Scientist: The target is a thioredoxin from Gammaproteobacteria incertae sedis: MNLTQHHPLNLTGPHLPGGTKGGYHRPMQETLFQTIVSPDALKECIRREPAVLIWFTGPGCRLCQDLKPRVATLIGARFPRLALVEVDCARSPEAAAQSRVFSVPTLQIYFEGQHFITKGRSFSLTELSSDLERPYQLFFG

The starting design is a 66-residue minibinder: DREEEIEMIEEGADALMERLQMFQEEKKEQKESGEEAEERKAAFDRLFRAFVALVRLLKRLKEQQQ

This is the structural model for those sequences.
């Protein structure tokens, strides 16, 4: 659970809450997870993407905040053809309910519109990687 | 009829998914020998390829229903 780092560089301009710190920023931060804001958008994403990981999160979830960047790093490094999308269960409770998600964090993985993997709060990144490795190779290979 | 065919394919894909999930649970709980490990990997591969084929067929049939 390391990988998180805080650059010693401070503000790069006007002081803003939630803004950049330390001068290390990518202009396209949403490329890690695309936000889904409705149940219809979630259904469309699942239908359109050959393979997708859906990250279910919510406000005030410290574990979600800690795990999300680690999941993103793993997927970007090892499973880059998997689309990454995020659902805030407080903003989109119908999308969460229709996916049968009742706690956060939860992730779900679909292949060709069909649910294949669900991981709740007590998974390890090693377990996720181990479960996903062969299906991903077979699906895309 | 097309709706009945879709339901049958969905049931097949669900059964394959359950079987695949059991393989992954068994992998976590067991120490495998070299030959047993290779046989389990081959069986998993066959089931997963079948699953992918069914879900791709299901997708095409649902698109034709529109």
């Amino acid at each position: 659970m390391n990988l998180t780092q805080h650059h010693p560089l401070n503000l790069t301009g006007p002081h803003l809450p939630g803004g950049t710190k330390g001068g290390y920023h990518r202009p396209m931060q949403e490329t890690l997870f695309q936000t889904i804001v409705s149940p219809d958008a979630l259904k469309e994403c699942i239908r359109r993407e050959p393979a997708v990981l859906i990250w279910f999160t919510g406000p005030g979830c410290r574990l979600c905040q800690d795990l999300k960047p680690r999941v993103a790093t793993l997927i970007g490094a090892r499973f880059p053809r998997l689309a990454l999308v995020e659902v805030d269960c407080a903003r989109s409770p119908e999308a969460a309910a229709q996916s049968r998600v009742f706690s956060v964090p939860t992730l779900q993985i679909y292949f060709e519109g069909q649910h294949f993997i669900t991981k709740g709060r007590s998974f390890s990144l090693t377990e996720l990687s181990s479960d996903l490795e062969r299906p991903y190779q077979l699906f895309f290979g | 009829d097309r709706e009945e065919e879709i339901e049958m394919i969905e049931e097949g894909a669900d059964a394959l998914m359950e079987r695949l999930q059991m393989f992954q649970e068994e992998k976590k709980e067991q120490k495998e020998s070299g030959e047993e490990a290779e046989e389990r990997k081959a069986a998993f591969d066959r089931l997963f390829r079948a699953f992918v084929a069914l879900v791709r067929l299901l997708k095409r049939l649902k698109e034709q229903q529109q």

How does it sit on the target?

Colleague: None of these binders was made or assayed; all structures and binding effects are predictions. Two helices lie across the target's strand residues F111 and Q114 to T118 and its helix around D131 to F139. Residues above 100 always belong to the target, and the lower ones we discuss to the binder.

In helix 1, M17, L20 and Q21 meet F116, while Q24 reaches D131. In helix 2, F48 nestles among F111, F116, P135, L138 and F139, with F51, V52 and V55 extending the contact. D45 forms a salt bridge with R134, and R56 and K59 pair with E112.

Scientist: What do D14A, Q24M and F48V do?

Colleague: Predicted affinity rises, making this the working design. M24 gives up a hydrogen bond to the D131 backbone but lies against both D131 and I117. The smaller V48 keeps F116 and P135, adds R134, and loses F111, L138 and F139, while F51 now reaches F111. Position 14 makes no lasting contact either way. No single mutation can take the credit.

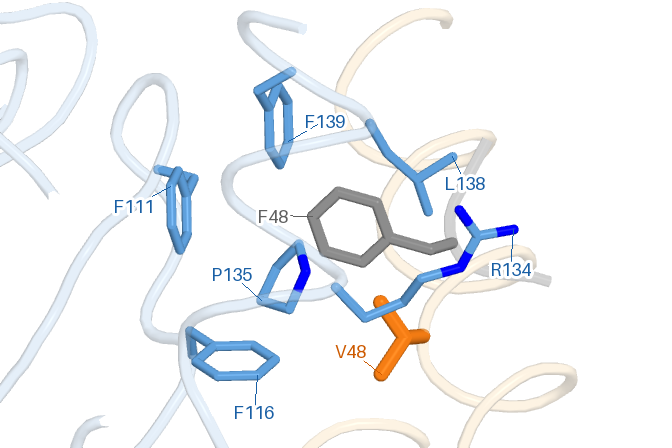
F48V beside target F111, F116 and P135, with the old side chain gray, the new one orange and target residues blue. In every panel, a dashed line is a polar contact in that particular model; the text follows the consensus of the predictions, so the two can differ.

Scientist: And E10N, L20A and F51Y?

Colleague: That step is a predicted loss. Y51 keeps the phenylalanine's neighbors and adds a hydrogen bond to the Q114 backbone. A20 loses a faint touch on F116, and position 10 still grazes Q114. Burying a hydroxyl may cost more than its bond repays, though the contacts don't settle it.

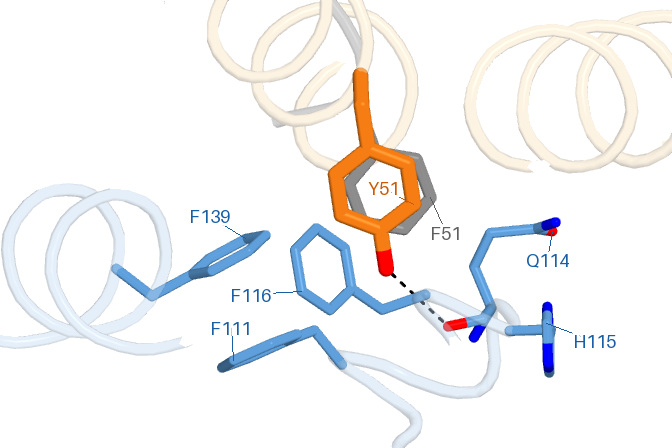
F51Y among target F111, Q114, H115, F116 and F139.

Scientist: What about F44D, V55H and K59N?

Colleague: Predicted affinity falls sharply, and the binder can't be placed reliably. In the working design, F44 touches D131, V55 meets E112, Q114 and F139, and K59 pairs with E112. Putting an acid near D131 while removing the positive charge beside E112 plausibly hurts both ends of this helix 2 interface.

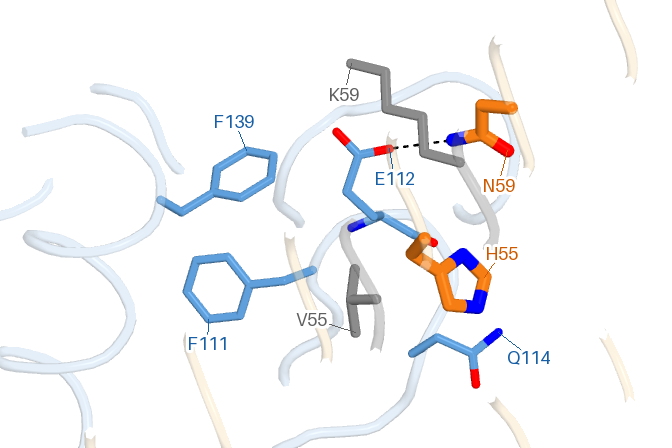
V55H and K59N near target E112, Q114 and F139.

Scientist: How do V55I, L58N and K59R fare?

Colleague: They underperform badly in silico, leaving no trustworthy placement. Isoleucine adds bulk and arginine retains the charge near E112, while asparagine replaces a leucine that rests against Q114. Asparagine also favors helices less than leucine, but any of these mutations could contribute.

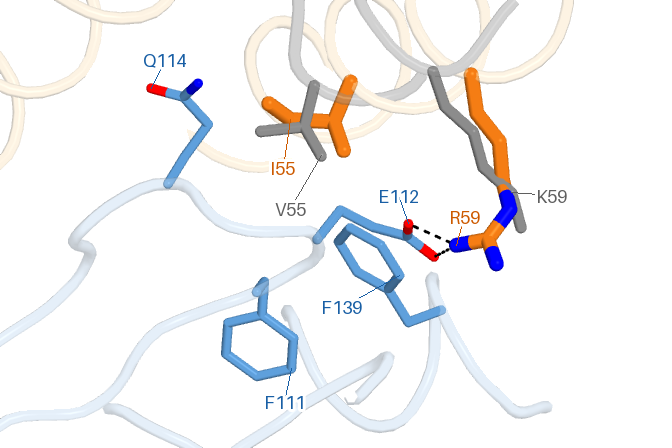
V55I and K59R beside target E112 and Q114.

Scientist: Suppose the step is R49W, F51Q and V52L.

Colleague: It brings a large predicted loss, with the binding arrangement uncertain. R49 sits near the like-charged R134, so replacing it might seem helpful. However, F51 contacts target aromatics including F111 and F116, and V52 fits against L138 and F139. Polar glutamine and a longer leucine may suit that greasy patch poorly.

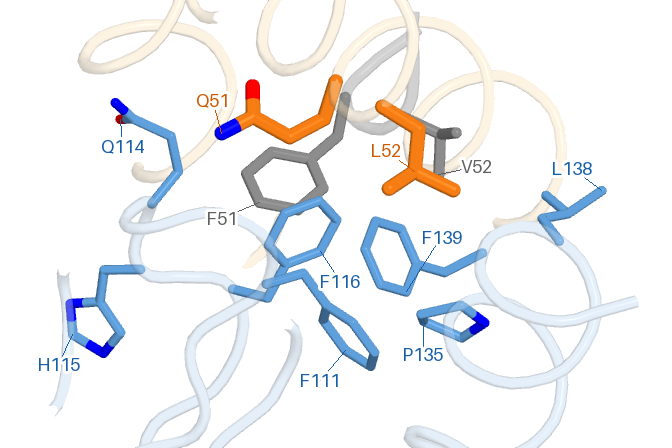
F51Q and V52L with target F111, F116, L138 and F139.

Scientist: What happens with E10L, L58P and K62E?

Colleague: Predicted affinity is lower. L10 makes firmer contact with Q114, but positions 58 and 62 both lose touch with it. Proline lacks the backbone hydrogen that a helix needs for bonding, so it may fray the end of helix 2.

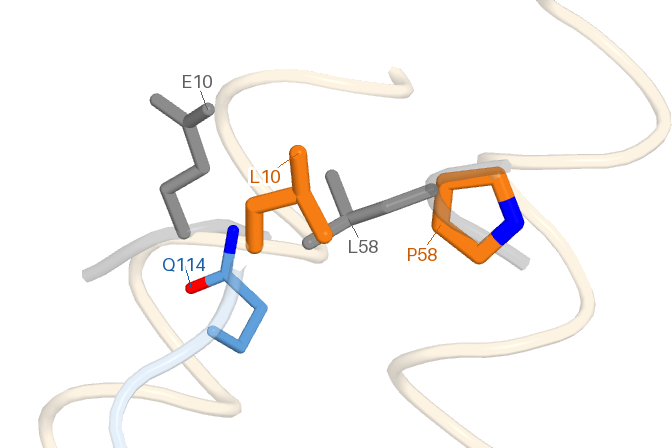
E10L and L58P around target Q114.

Scientist: And D45E, R49K, R56K and K59R?

Colleague: Predicted affinity falls steeply, although every charge is preserved. E45 still pairs with R134 and R59 with E112, while K49 gains L138 and K56 gains F139. Elsewhere, Q21 loses its hydrogen bond to the T118 backbone, F44 leaves D131, and F51 leaves H115. These exchanges don't readily explain so large a drop.

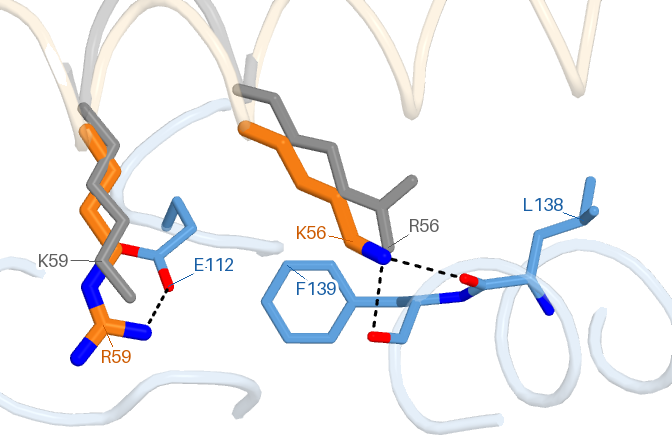
R56K and K59R near target E112, L138 and F139.

Scientist: What comes of Q21R, F44M and V48F?

Colleague: A predicted gain, and this becomes the working design. The restored F48 reaches F111 and L138 again. R21 replaces glutamine's bond to the T118 backbone with one to the H115 backbone, and lies along H115 and F116. M44 loses the D131 contact. The whole binder shifts, bringing M17 onto Q114 and taking F51 off H115 and F116. The ring at 48 may fill the hydrophobic patch better here, but valine also appeared in a predicted gain, so the surrounding mutations matter.

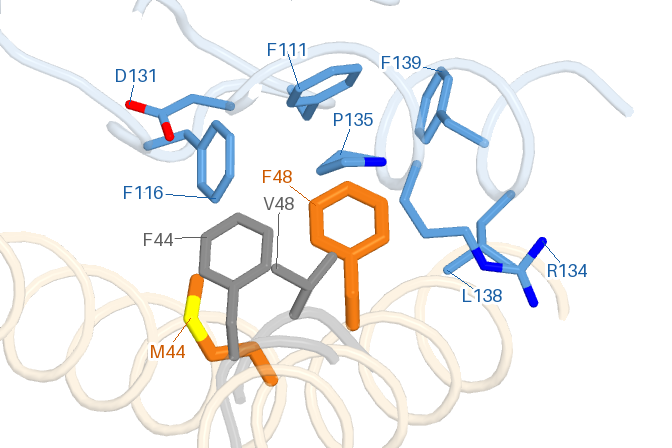
V48F and F44M with target F111, F116, D131, P135 and L138.

Scientist: From there, what about F51T, V55H and R56I?

Colleague: Predicted affinity is much lower, and no dependable complex emerges. Threonine removes the ring that meets F111 and Q114, histidine enlarges the side chain against E112, and isoleucine replaces an arginine skimming L138 and F139. Lost aromatic packing or crowding at 55 could be responsible.

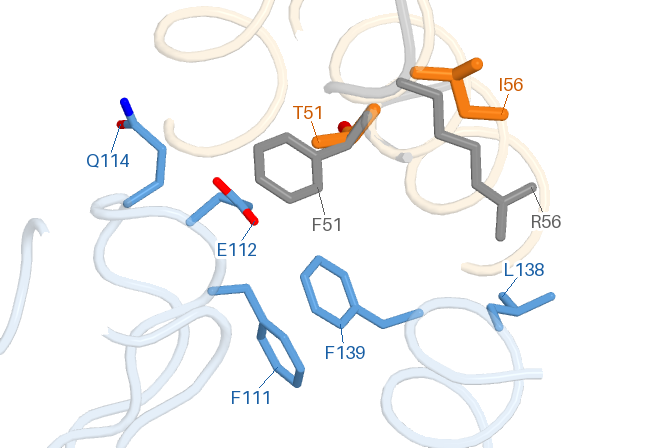
R56I and F51T, overlaid on the earlier design's pose, near target F111, Q114, L138 and F139.

Scientist: How about M17W, F48W, R49E and V55Y?

Colleague: That step strongly underperforms in silico, and its contacts can't be read reliably. E49 could in principle complement R134. But M17 already lies along Q114 to F116, F48 occupies the hydrophobic patch, and V55 abuts E112, so larger rings at all three may overfill the interface.

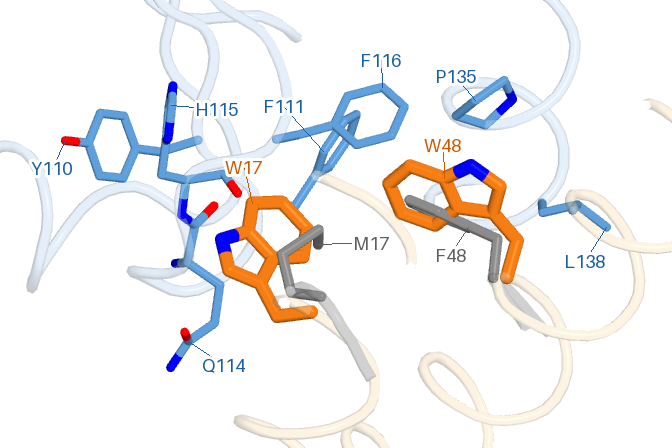
F48W and M17W, overlaid on the earlier design's pose, beside target F111, H115, F116 and P135.

Scientist: What do A14S, M24S and V55L give?

Colleague: A heavy predicted loss, without a well-defined binding position. A14 only brushes Q114, whereas M24 rests on D131 and V55 on E112. Serine shortens the reach at 24 and may weaken helix 1, and leucine may fit less well than valine at 55.

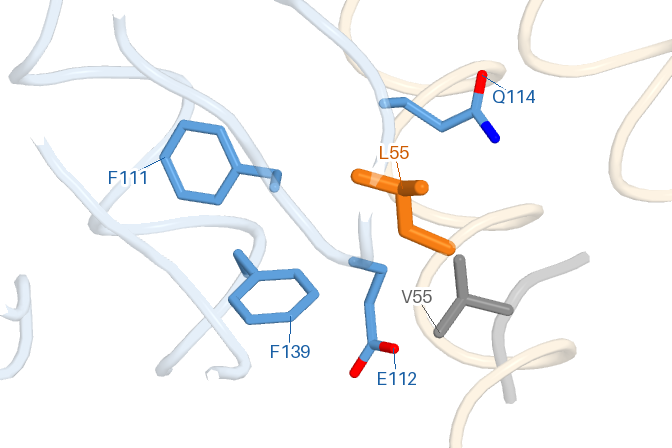
V55L near target F111, E112, Q114 and F139.

Scientist: And L16A, L20A, M24Q and R49A?

Colleague: This version outperforms the working design in silico and replaces it. Q24 keeps the D131 contact and adds a hydrogen bond, as an amide can with a carboxylate. A49 still touches L138 but no longer puts a positive charge near R134. Either could help. Position 16 stays off the target, and 20 remains marginal at F116. Meanwhile M44 gains F116, and D45 loses its salt bridge to R134.

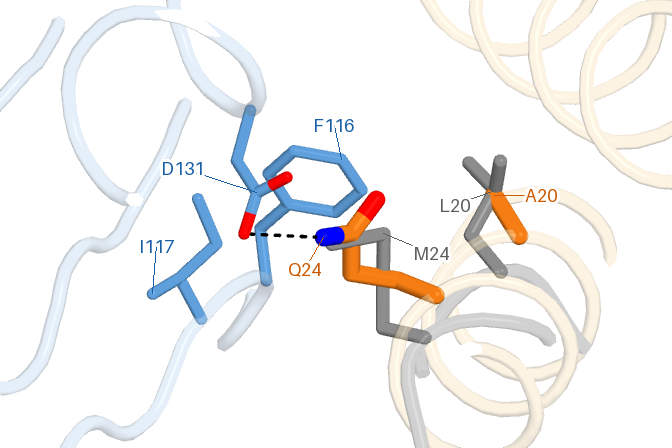
M24Q and L20A with target F116, I117 and D131.

Scientist: What follows from M17N, K28Y, D45Y and K59V?

Colleague: Predicted affinity falls a long way, and the binder's placement becomes uncertain. K28 and D45 make only glancing contacts beforehand, but M17 spans F111 and Q114 to F116, and K59 pairs with E112. Losing that flexible hydrophobic chain and that charge is a plausible cause.

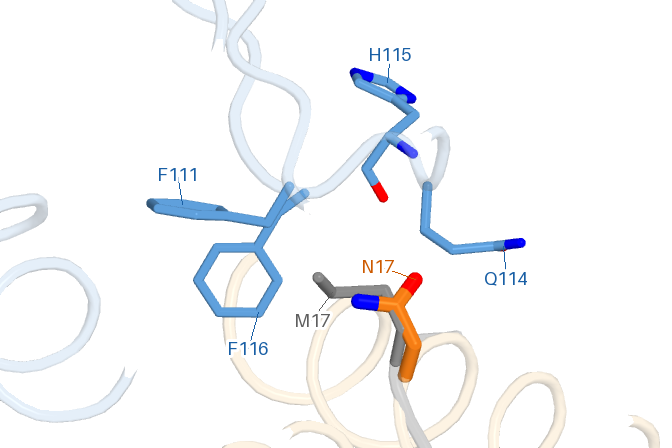
M17N beside target F111, Q114, H115 and F116.

Scientist: How does a step with E5R, K28D and E36A compare?

Colleague: Predicted affinity is about the same, so the working design stays. Positions 5 and 36 have no lasting target contact. D28 trades a light touch on T118 for a salt bridge with K119, but sits near the acidic E127 and D131. Attraction and repulsion may cancel.

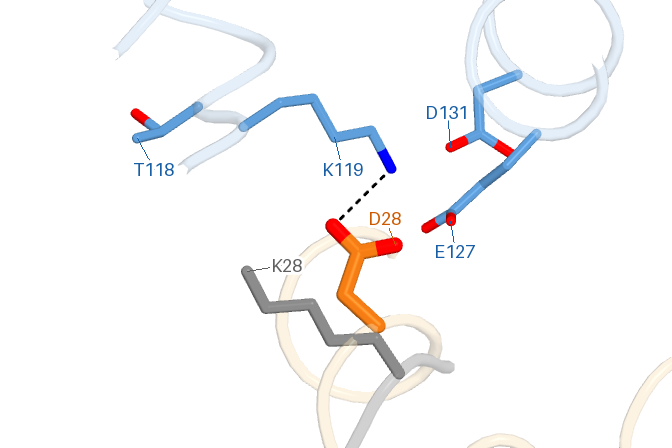
K28D among target T118, K119, E127 and D131.

Scientist: What about R21Y, M44F and V52W?

Colleague: The predicted loss is large, with no reliable bound arrangement. Tyrosine replaces the arginine bonded to the H115 backbone, and phenylalanine stiffens the side chain beside F116. Tryptophan may be too big for valine's place against L138 and F139, though its effect isn't isolated.

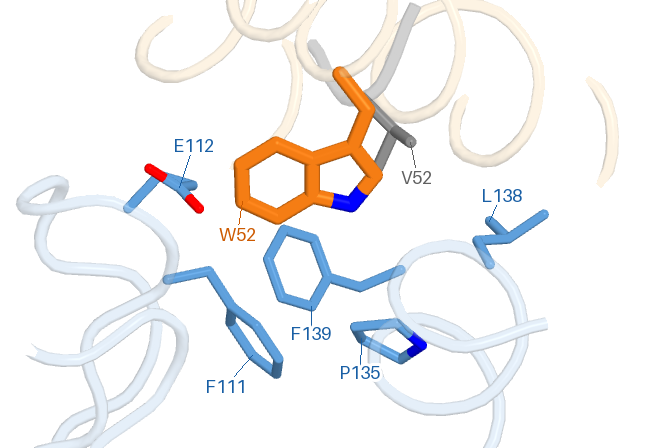
V52W near target P135, L138 and F139.

Scientist: And M22K, F23L and E32S?

Colleague: Predicted affinity is essentially unchanged, and the mutations aren't kept. Positions 22 and 23 in helix 1 and 32 in the loop don't engage the target before or after. Q24 gains contact with F116 while R21 loses its H115 hydrogen bond, suggesting that bond isn't indispensable.

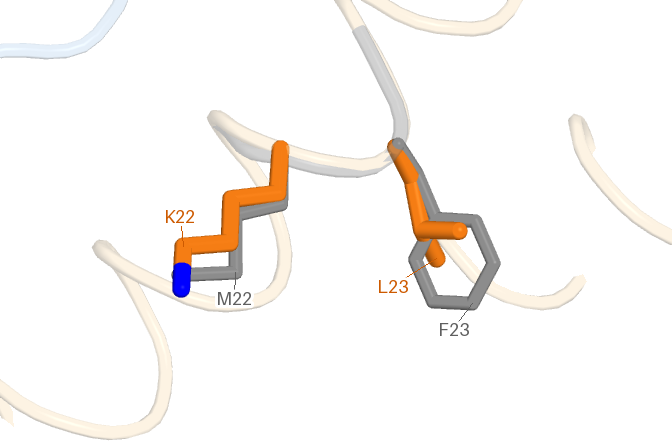
M22K and F23L, with no target residue close enough to draw.

Scientist: Which design comes out best overall?

Colleague: The working design carrying D14A, L16A, L20A, Q21R, F44M and R49A, with Q24 and F48 back as they began. Its predicted affinity is far higher than the starting design's, and its interface is modelled with confidence. Its sequence is: DREEEIEMIEEGAAAAMERARMFQEEKKEQKESGEEAEERKAAMDRLFAAFVALVRLLKRLKEQQQ

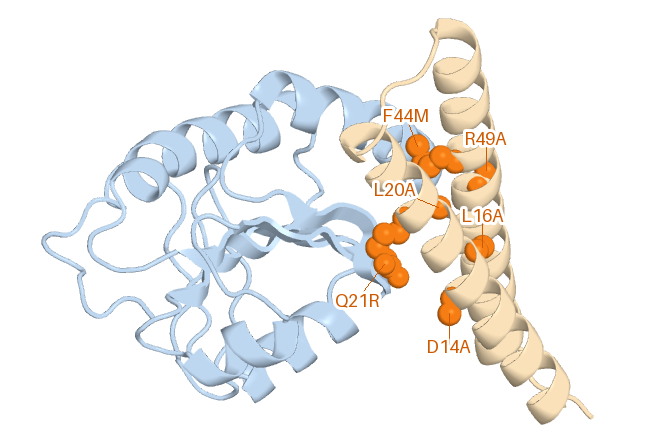
The whole final complex, with the target pale blue, the binder pale orange and side chains that differ from the start as orange spheres.

Scientist: So what does this target want from a binder?

Colleague: The predictions favor a hydrophobic center over the target's F111, F116, P135, L138 and F139: flexible methionine at binder position 17, phenylalanines at 48 and 51, and compact valine at 52, supported by M44 and a small, neutral A49. Around it, they favor a long arginine at 21 along H115 and F116, hydrogen-bonding Q24 and positive K27 at D131, and valine at 55 with lysine at 59 beside E112. R56 bonds to the backbone of L138 and F139.

They disfavor bulkier replacements at 52 or 55, tryptophan at 17 or 48, polar replacements at 17 or 51, and poor helix formers at 58. Every step replacing K59 is also a predicted loss, even with arginine. Because the mutations come in groups, these are patterns in the predictions, and each position's own contribution remains an inference.